The target is the phage tail assembly chaperone-like domain-containing protein from a Rhodobiaceae bacterium.

Target sequence: MSKTIVNLTNPGKDPVDGDEIEERQGSLTINYTYLKSSETEDDKARFWRDMELKNTDPMASIPDWPNRDKYLAYRTKLRDWPSTSDFPDTKPTL

Starting minibinder: GHVLGLDADSRRQVRAAVAAALARVGYTGRFRLVASDDPRRAYVRLDEPSDPEVEILLLGEHTVRITVYYN

Co-folded model of the target and the binder:
């Protein structure tokens, strides 16, 4: 069992929130990110939205990604969410 | 179907990684992996009420991202 751990964001440094930490373990590579929530409900919702946009960047960036149009529509919902009456209480869904 | 379309060994690896991530933010209770409408995305349901939320995203055939939101 390999315990190789690499901080991709700040090489050679101990991890802080927001850093991407890569670990090879068996047949999978695991990328960890720890994100402390903001204190207000609006800030927590914006933080979550920003992370959803980041997590769906690969789906949006590759032209032939399966169901890409569904991800593009989701990302539009995410971008528009703060201007809707659903914000911050009701998160958009895929 | 299987969560994220992973075989049993890979699911055990992901479950162990989630357990370690939750422990780091203070949750040591039971949990289970929950599929979503997106076949490359899964979530974690905690058996005890607690703050952390965990999202699991398959980035490729052999790469998984675990994102932990905590207070």
């Amino acid at each position: 069992m390999s315990k190789t751990i690499v901080n991709l964001t700040n090489p050679g440094k101990d991890p802080v929130d927001g850093d991407e930490i890569e670990e090879r373990q068996g047949s999978l590579t695991i990328n960890y990110t720890y994100l402390k929530s903001s204190e207000t409900e609006d800030d927590k919702a914006r933080f979550w939205r920003d992370m959803e946009l980041k997590n769906t960047d690969p789906m949006a960036s590759i032209p032939d990604w399966p169901n890409r149009d569904k991800y593009l529509a989701y990302r539009t919902k995410l971008r528009d969410w703060p201007s809707t009456s659903d914000f911050p209480d009701t998160k958009p869904t895929l | 179907g299987h969560v994220l379309g992973l075989d049993a060994d890979s699911r055990r690896q992901v479950r162990a990684a989630v357990a370690a991530a939750l422990a780091r933010v203070g949750y040591t209770g039971r949990f289970r992996l929950v599929a979503s409408d997106d076949p490359r995305r899964a979530y974690v349901r905690l058996d005890e009420p607690s703050d952390p939320e965990v999202e699991i995203l398959l980035l490729g055939e052999h790469t998984v991202r675990i994102t932990v939101y905590y207070n």

All structures and binding effects here are computed, not measured.

The first mutant changes the binder's R to A at position 24, R to E at 41 and Y to F at 69. Helical R24 packs against target Y34, R41 forms a salt bridge with target E52, and Y69 rests on target L35, F47 and M51. The variant shows greatly reduced predicted binding, with no reliable placement on the target. A glutamate facing E52 could turn attraction into repulsion, though any of the mutations might contribute. The starting sequence remains the working design.

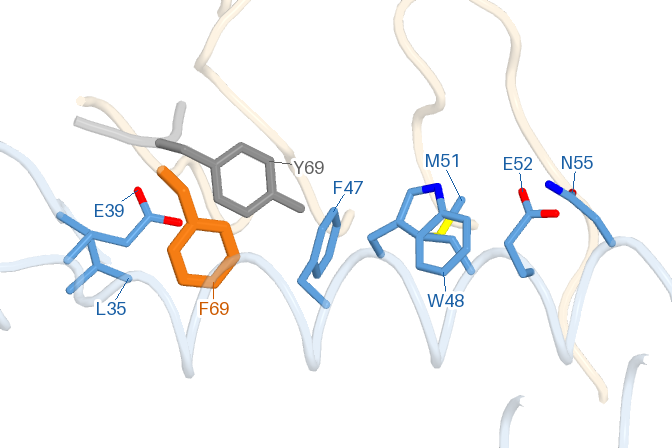
Y to F at position 69, with the old side chain gray, the new one orange and target residues, including L35, F47 and M51, blue. Dashes in these pictures mark polar contacts in a single prediction; the discussion ignores those that don't recur across predictions.

The next mutant has R to Y at position 41, L to E at 57 and Y to R at 69. Besides the R41 and Y69 contacts, this involves L57, which lies against target N55 and M59. With these in place, the binder is predicted to fall far short of the working design, and no convincing complex forms. Losing a salt bridge while putting charges against largely nonpolar surfaces is a plausible cause.

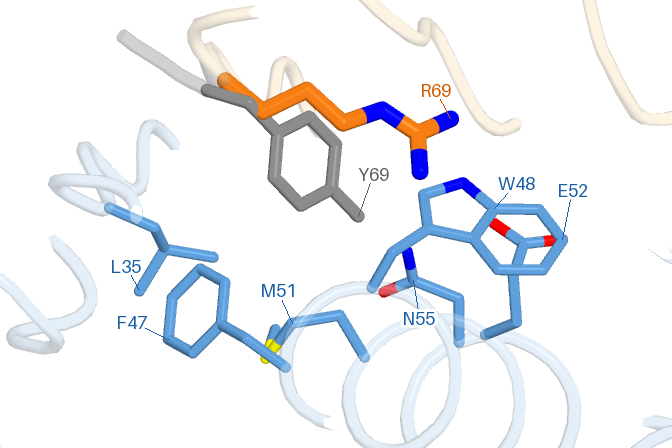
Y to R at position 69, overlaid on the earlier pose, near target L35, F47, W48 and M51.

Now comes R to Y at position 24 alone, replacing the arginine that leans on target Y34. Here the binder ends up binding far worse in the prediction, without a dependable pose. An aromatic neighbor might seem to suit Y34, but arginine's flexible stem and positive charge may fit that ring in a way tyrosine cannot.

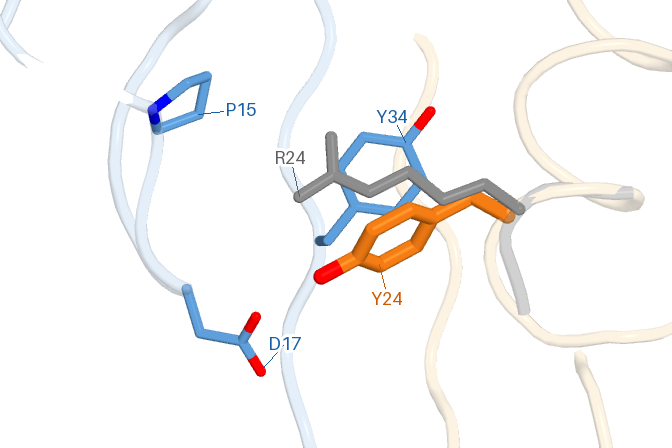
R to Y at position 24, overlaid on the earlier pose, with target P15, D17 and Y34.

V to M at position 64 alters a strand residue whose backbone hydrogen-bonds to target T29 and N31. Bearing this mutation, the binder is expected to bind much less strongly, and its position becomes uncertain. Methionine can make the same backbone bonds, so the explanation is probably indirect: branched valine favors the extended shape needed to pair with the target's strand.

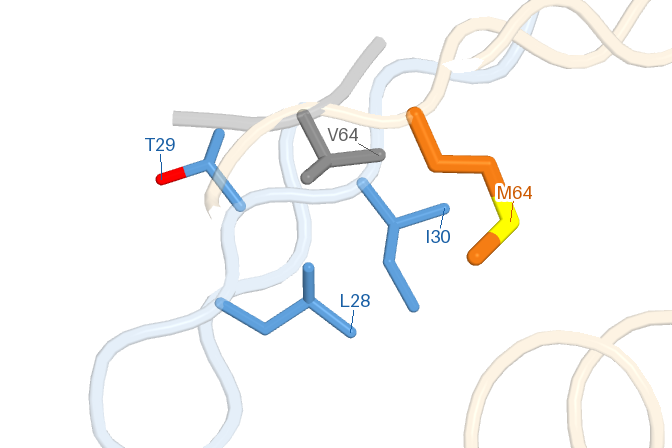
V to M at position 64, beside target L28, T29 and I30.

L to Y at position 57 swaps the strand leucine that touches target N55 and M59. Set against the working design, this mutant is predicted to bind more tightly. Y57 keeps both partners, while binder R40 gains contact with M59 and binder D37 reaches target T93 and the backbone of L94. The broader ring, with its polar tip, probably suits this partly polar helix surface. This becomes the working design.

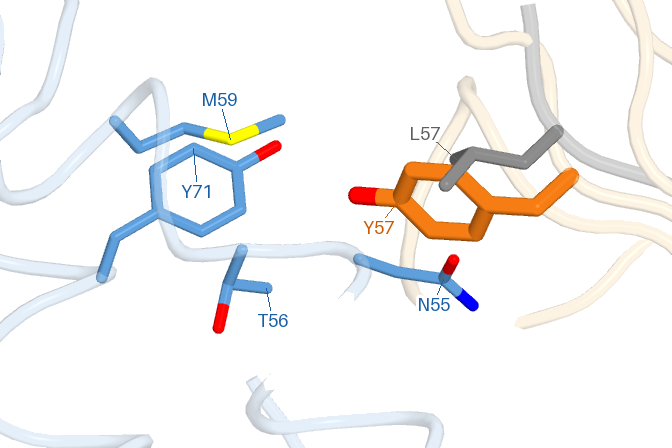
L to Y at position 57, with target N55, T56, M59 and Y71.

Y to Q at position 70 replaces a tyrosine that hydrogen-bonds to target D17, packs on Y34, L35 and K36, and pairs through its backbone with L35 and S37. The computed outcome is a large loss of binding, leaving no trustworthy pose. Glutamine can still form hydrogen bonds, so the missing feature may be tyrosine's particular combination of ring and hydroxyl.

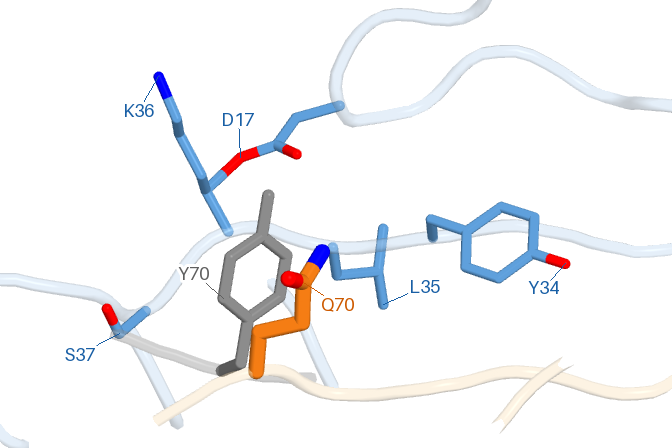
Y to Q at position 70, with target D17, Y34, L35, K36 and S37.

The following mutant combines R to W at position 24, V to P at 68 and Y to E at 70. All the original residues touch target Y34, and V68 also makes backbone bonds to T33 and L35. This variant shows sharply reduced predicted binding and cannot be placed with confidence. Proline lacks the amide hydrogen used in strand pairing, and glutamate could repel target D17, but their effects cannot be separated from the tryptophan's.

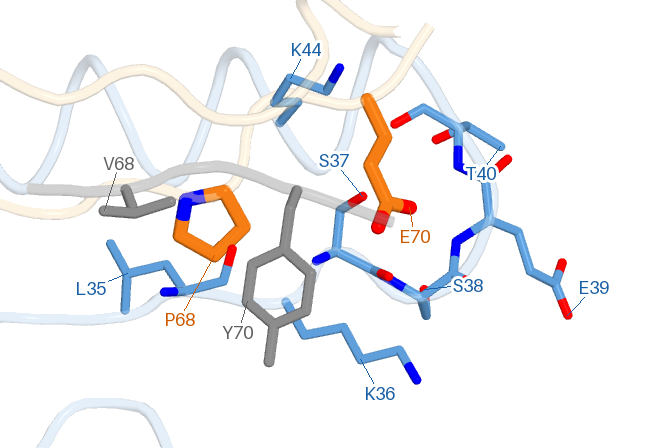
Y to E at position 70 and V to P at 68, overlaid on the earlier pose, along target L35 to T40.

On the binder's helix, the next mutations are A to I at position 21, R to F at 24 and V to W at 25, all sites that touch target Y34. With these in place, the binder badly underperforms the working design in the prediction, and no clear binding mode emerges. So much bulk may crowd Y34, although losing R24 could be enough.

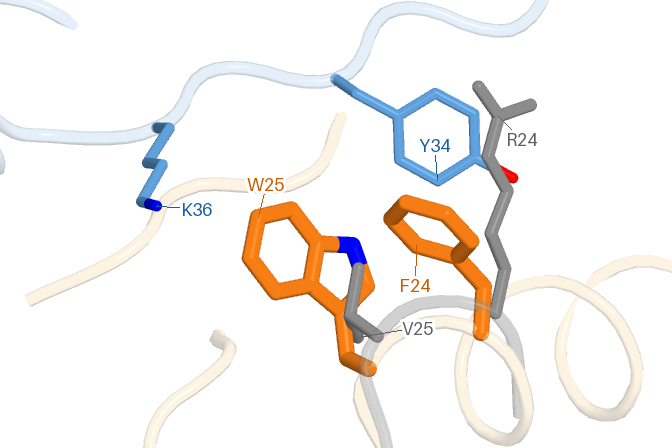
R to F at position 24 and V to W at 25, overlaid on the earlier pose, with target Y34 and K36.

Another mutant carries H to F at position 62, V to Y at 68 and Y to I at 70. H62 makes a backbone bond to target T29 at one end of the paired strand, while V68 and Y70 hold the stretch around Y34 at the other. The binder ends up with far worse predicted binding and no settled pose. Replacing Y70 has already proved costly alone, so this says little about the other two mutations.

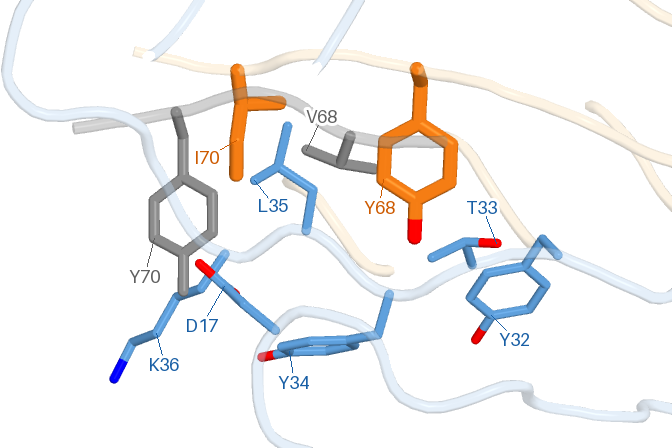
Y to I at position 70 and V to Y at 68, with target D17 and Y32 to K36.

Next are Y to E at position 43, R to I at 65 and Y to W at 69. In the working design, Y43 hydrogen-bonds to target W48. R65 forms a salt bridge with target E20, hydrogen-bonds to N31 and N55, and packs on M51. Y69 sits among target L35, K44, F47, W48 and M51. Bearing these mutations, the binder is modelled as binding much more weakly. E43 has no lasting partner, I65 only packs on N55, and W69 keeps just L35 and W48. Binder L59 picks up target M59, but the D37 and R40 contacts gained earlier disappear. Lost polar bonds and a poorer fit for the larger ring probably both matter.

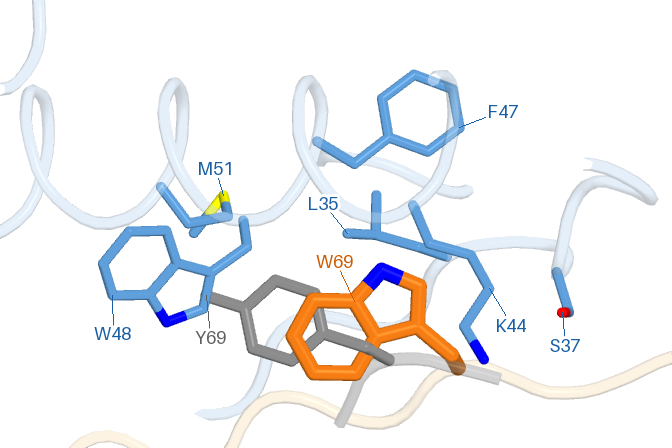
Y to W at position 69, among target L35, K44, F47, W48 and M51.

Y to K at position 43 then comes with V to Q at 64 and I to M at 66. Y43 bonds to target W48, while V64 and I66 pair with the target's strand and pack on I30, with I66 also touching Y32. Compared with the working design, this mutant is predicted to bind far more weakly, and its docking is unresolved. As with methionine at 64, giving up branched, nonpolar side chains may loosen the strand pairing.

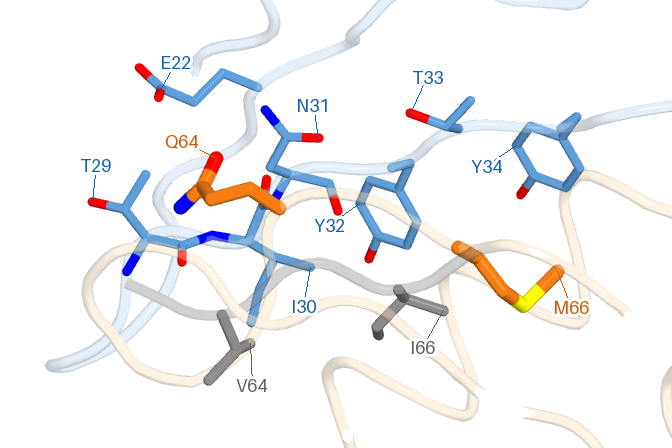
I to M at position 66 and V to Q at 64, overlaid on the earlier pose, along target T29 to Y34.

The next combination is R to F at position 24, R to E at 41 and Y to H at 70. R24 and Y70 both touch target Y34, and R41 now bonds to target Y74 as well as E52. The predicted outcome is a heavy loss, with no credible complex. Histidine is a shorter ring than tyrosine and glutamate reverses the charge facing E52, but no single mutation can be blamed.

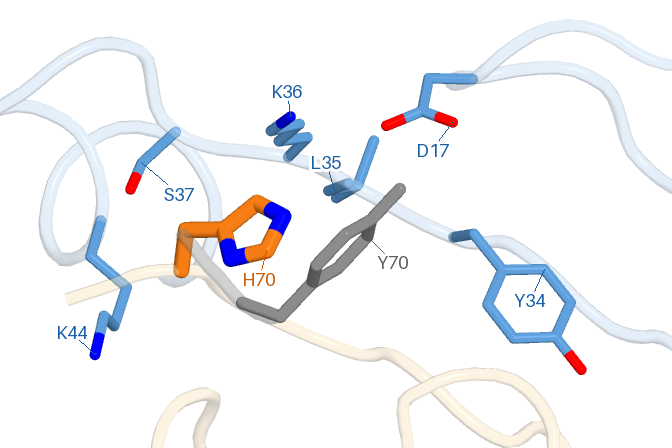
Y to H at position 70, overlaid on the earlier pose, with target D17, Y34 to S37 and K44.

E to F at position 53 replaces a strand glutamate that forms salt bridges with target K44 and K91, though it also lies near the like-charged E41. The variant shows much poorer predicted binding. F53 finds no steady partner, and binder D37 and R40 lose their contacts with target T93, L94 and M59. Attraction to the lysines apparently outweighs any repulsion from E41.

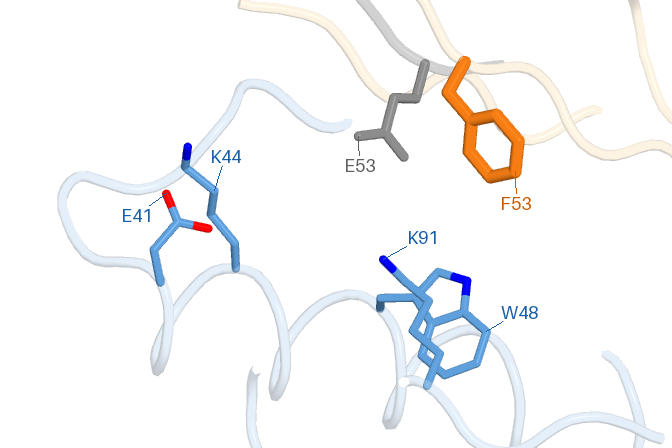
E to F at position 53, with target E41, K44, W48 and K91.

Back on the helix, a mutant has V to I at position 14, A to V at 17 and A to L at 21. V14 only grazes target L28, A17 touches Y32 and A21 touches Y34. With these in place, the binder is predicted to outperform the working design. I14 packs on L28, V17 on I30 and Y32, and L21 on Y32. Binder R24, L59 and T67 gain target L35, N55 and F47 respectively, while S10 and Q13 give up contacts around G26 to L28. The larger nonpolar side chains probably fill space over the target's strand, though the credit belongs to the set. All three carry forward.

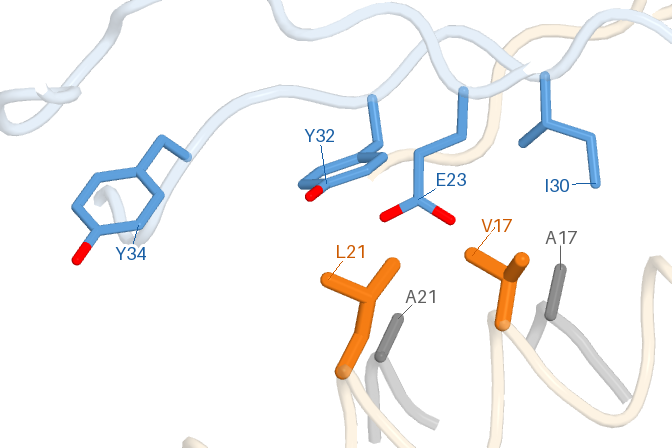
A to V at position 17 and A to L at 21, with target E23, I30, Y32 and Y34.

H to R at position 62 changes a loop residue whose only contact is its backbone bond to target T29. The binder ends up binding better in the prediction. R62 keeps that bond and also packs against and hydrogen-bonds to target S27, so the longer polar side chain may secure this end of the strand. Binder S10 regains target L28 as Q13 and I14 lose some nearby contacts, and binder R65 lies close to the like-charged target K54. The mutation joins the working design.

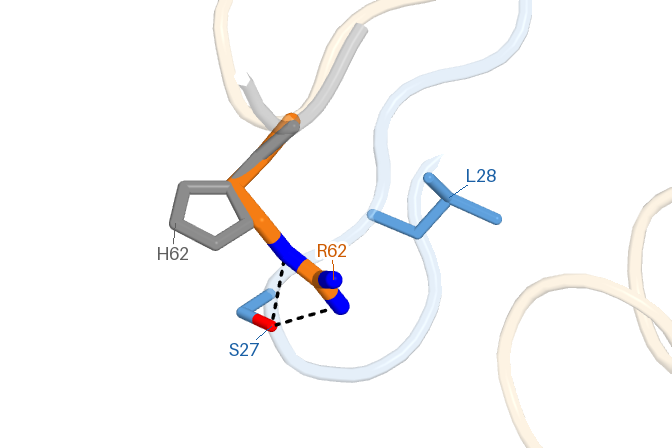
H to R at position 62, beside target S27 and L28.

S to G at position 10 is then tried with R to A at 41 and Y to F at 70. S10 touches target L28 and R41 pairs with E52, while Y70 now packs on K36 and S37 and makes a backbone bond to S38. Bearing these mutations, the binder is expected to bind far less strongly. It adopts a different pose, with F70 against target G26 to L28, G10 brushing Y34 and A41 without a steady partner. Losing the salt bridge may help unseat it, but the other mutations could contribute.

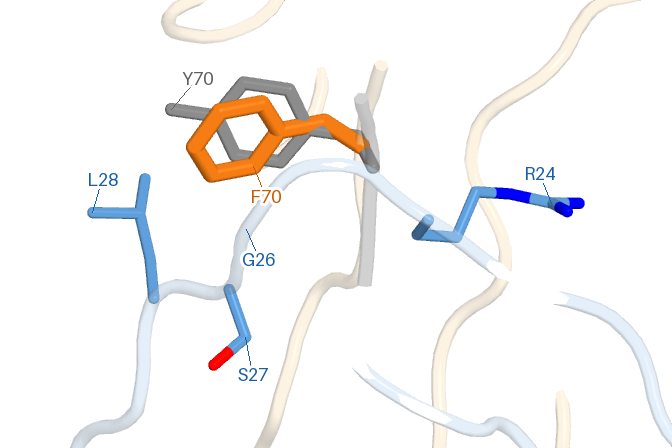
Y to F at position 70, with the old binder overlaid on the new pose, near target R24, G26, S27 and L28.

R to Q at position 41 changes only the arginine paired with target E52. Against the working design, this mutant is predicted to bind much more weakly. Q41 makes no lasting contact and the pose shifts, parting binder E55 from target K91, L59 from N55 and N71 from K44. A shorter, neutral side chain seems unable to replace the salt bridge, consistent with every other mutant at this position.

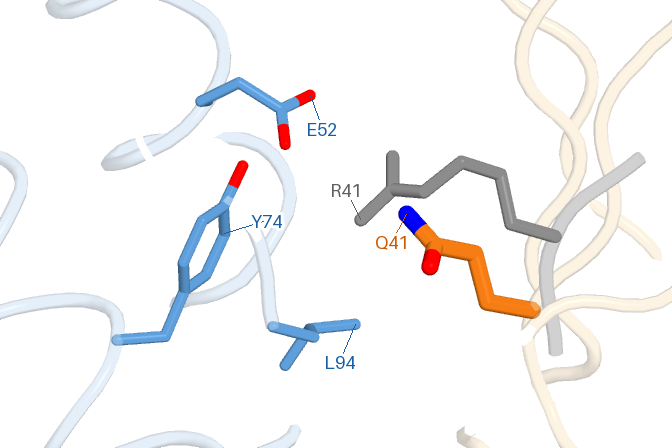
R to Q at position 41, with target E52, Y74 and L94.

Another mutant brings together R to E at position 11, R to T at 40 and Y to F at 69. R11 has no regular target partner, R40 packs on target M59, and Y69 on K44, F47 and W48. The computed outcome is a steep drop in binding. Neither E11 nor T40 holds a target contact, while F69 keeps the tyrosine's partners and adds M51. The pose shifts, and binder E55, R65 and N71 lose contacts with target K91, M51 and K44 respectively. Losing R40's packing may matter, but the contacts do not single out a cause.

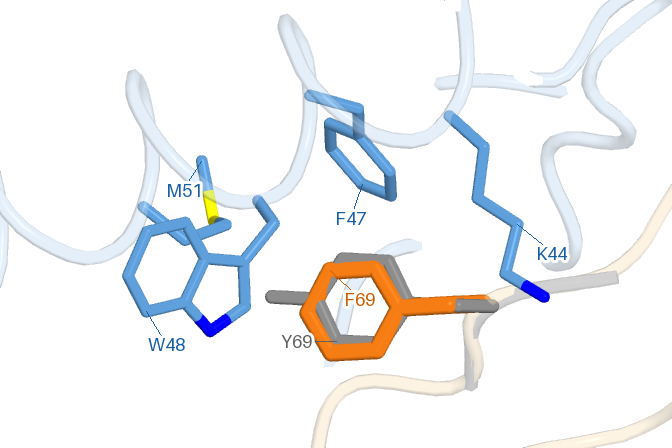
Y to F at position 69, with target K44, F47, W48 and M51.

The best design overall carries V to I at position 14, A to V at 17, A to L at 21, L to Y at 57 and H to R at 62. It is predicted to bind far better than the start, with a confidently modelled interface.

Final sequence: GHVLGLDADSRRQIRAVVAALLARVGYTGRFRLVASDDPRRAYVRLDEPSDPEVEIYLLGERTVRITVYYN

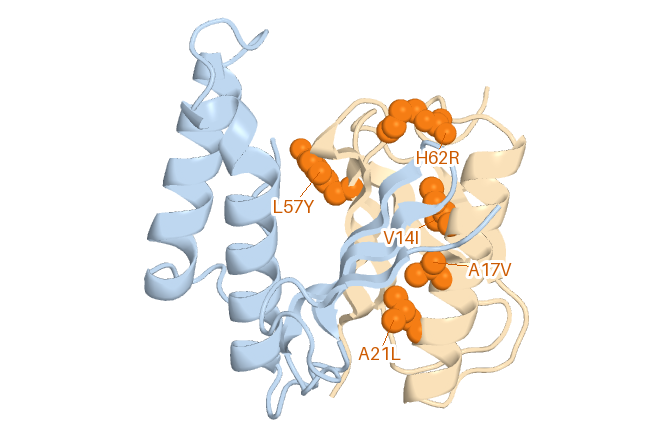
The whole final complex, with the target pale blue, the binder pale orange and side chains that differ from the start as orange spheres.

For this target, the predictions favor a binder strand paired with the target's strand around T29 to N31, with branched, nonpolar V64 and I66 over target I30, and a long polar residue at binder position 62 reaching target S27. On the binder's helix, they favor medium-sized aliphatic side chains at 14, 17 and 21, taken together, covering target I30 and Y32, with R24 kept against target Y34.

Along the target's helices, they favor tyrosine at binder position 57 against N55 and M59, a positive charge at 41 for E52 and a negative charge at 53 for K44. Binder Y70 is best kept beside target K36 and S37. So are the contacts of binder R65 with target E20 and of Y69 with F47 and W48, although neither residue was changed alone. The predictions argue against removing these salt bridges, putting aromatic rings at 24, or placing unbranched side chains at 64, and strand chemistry makes proline at 68 a likely hazard.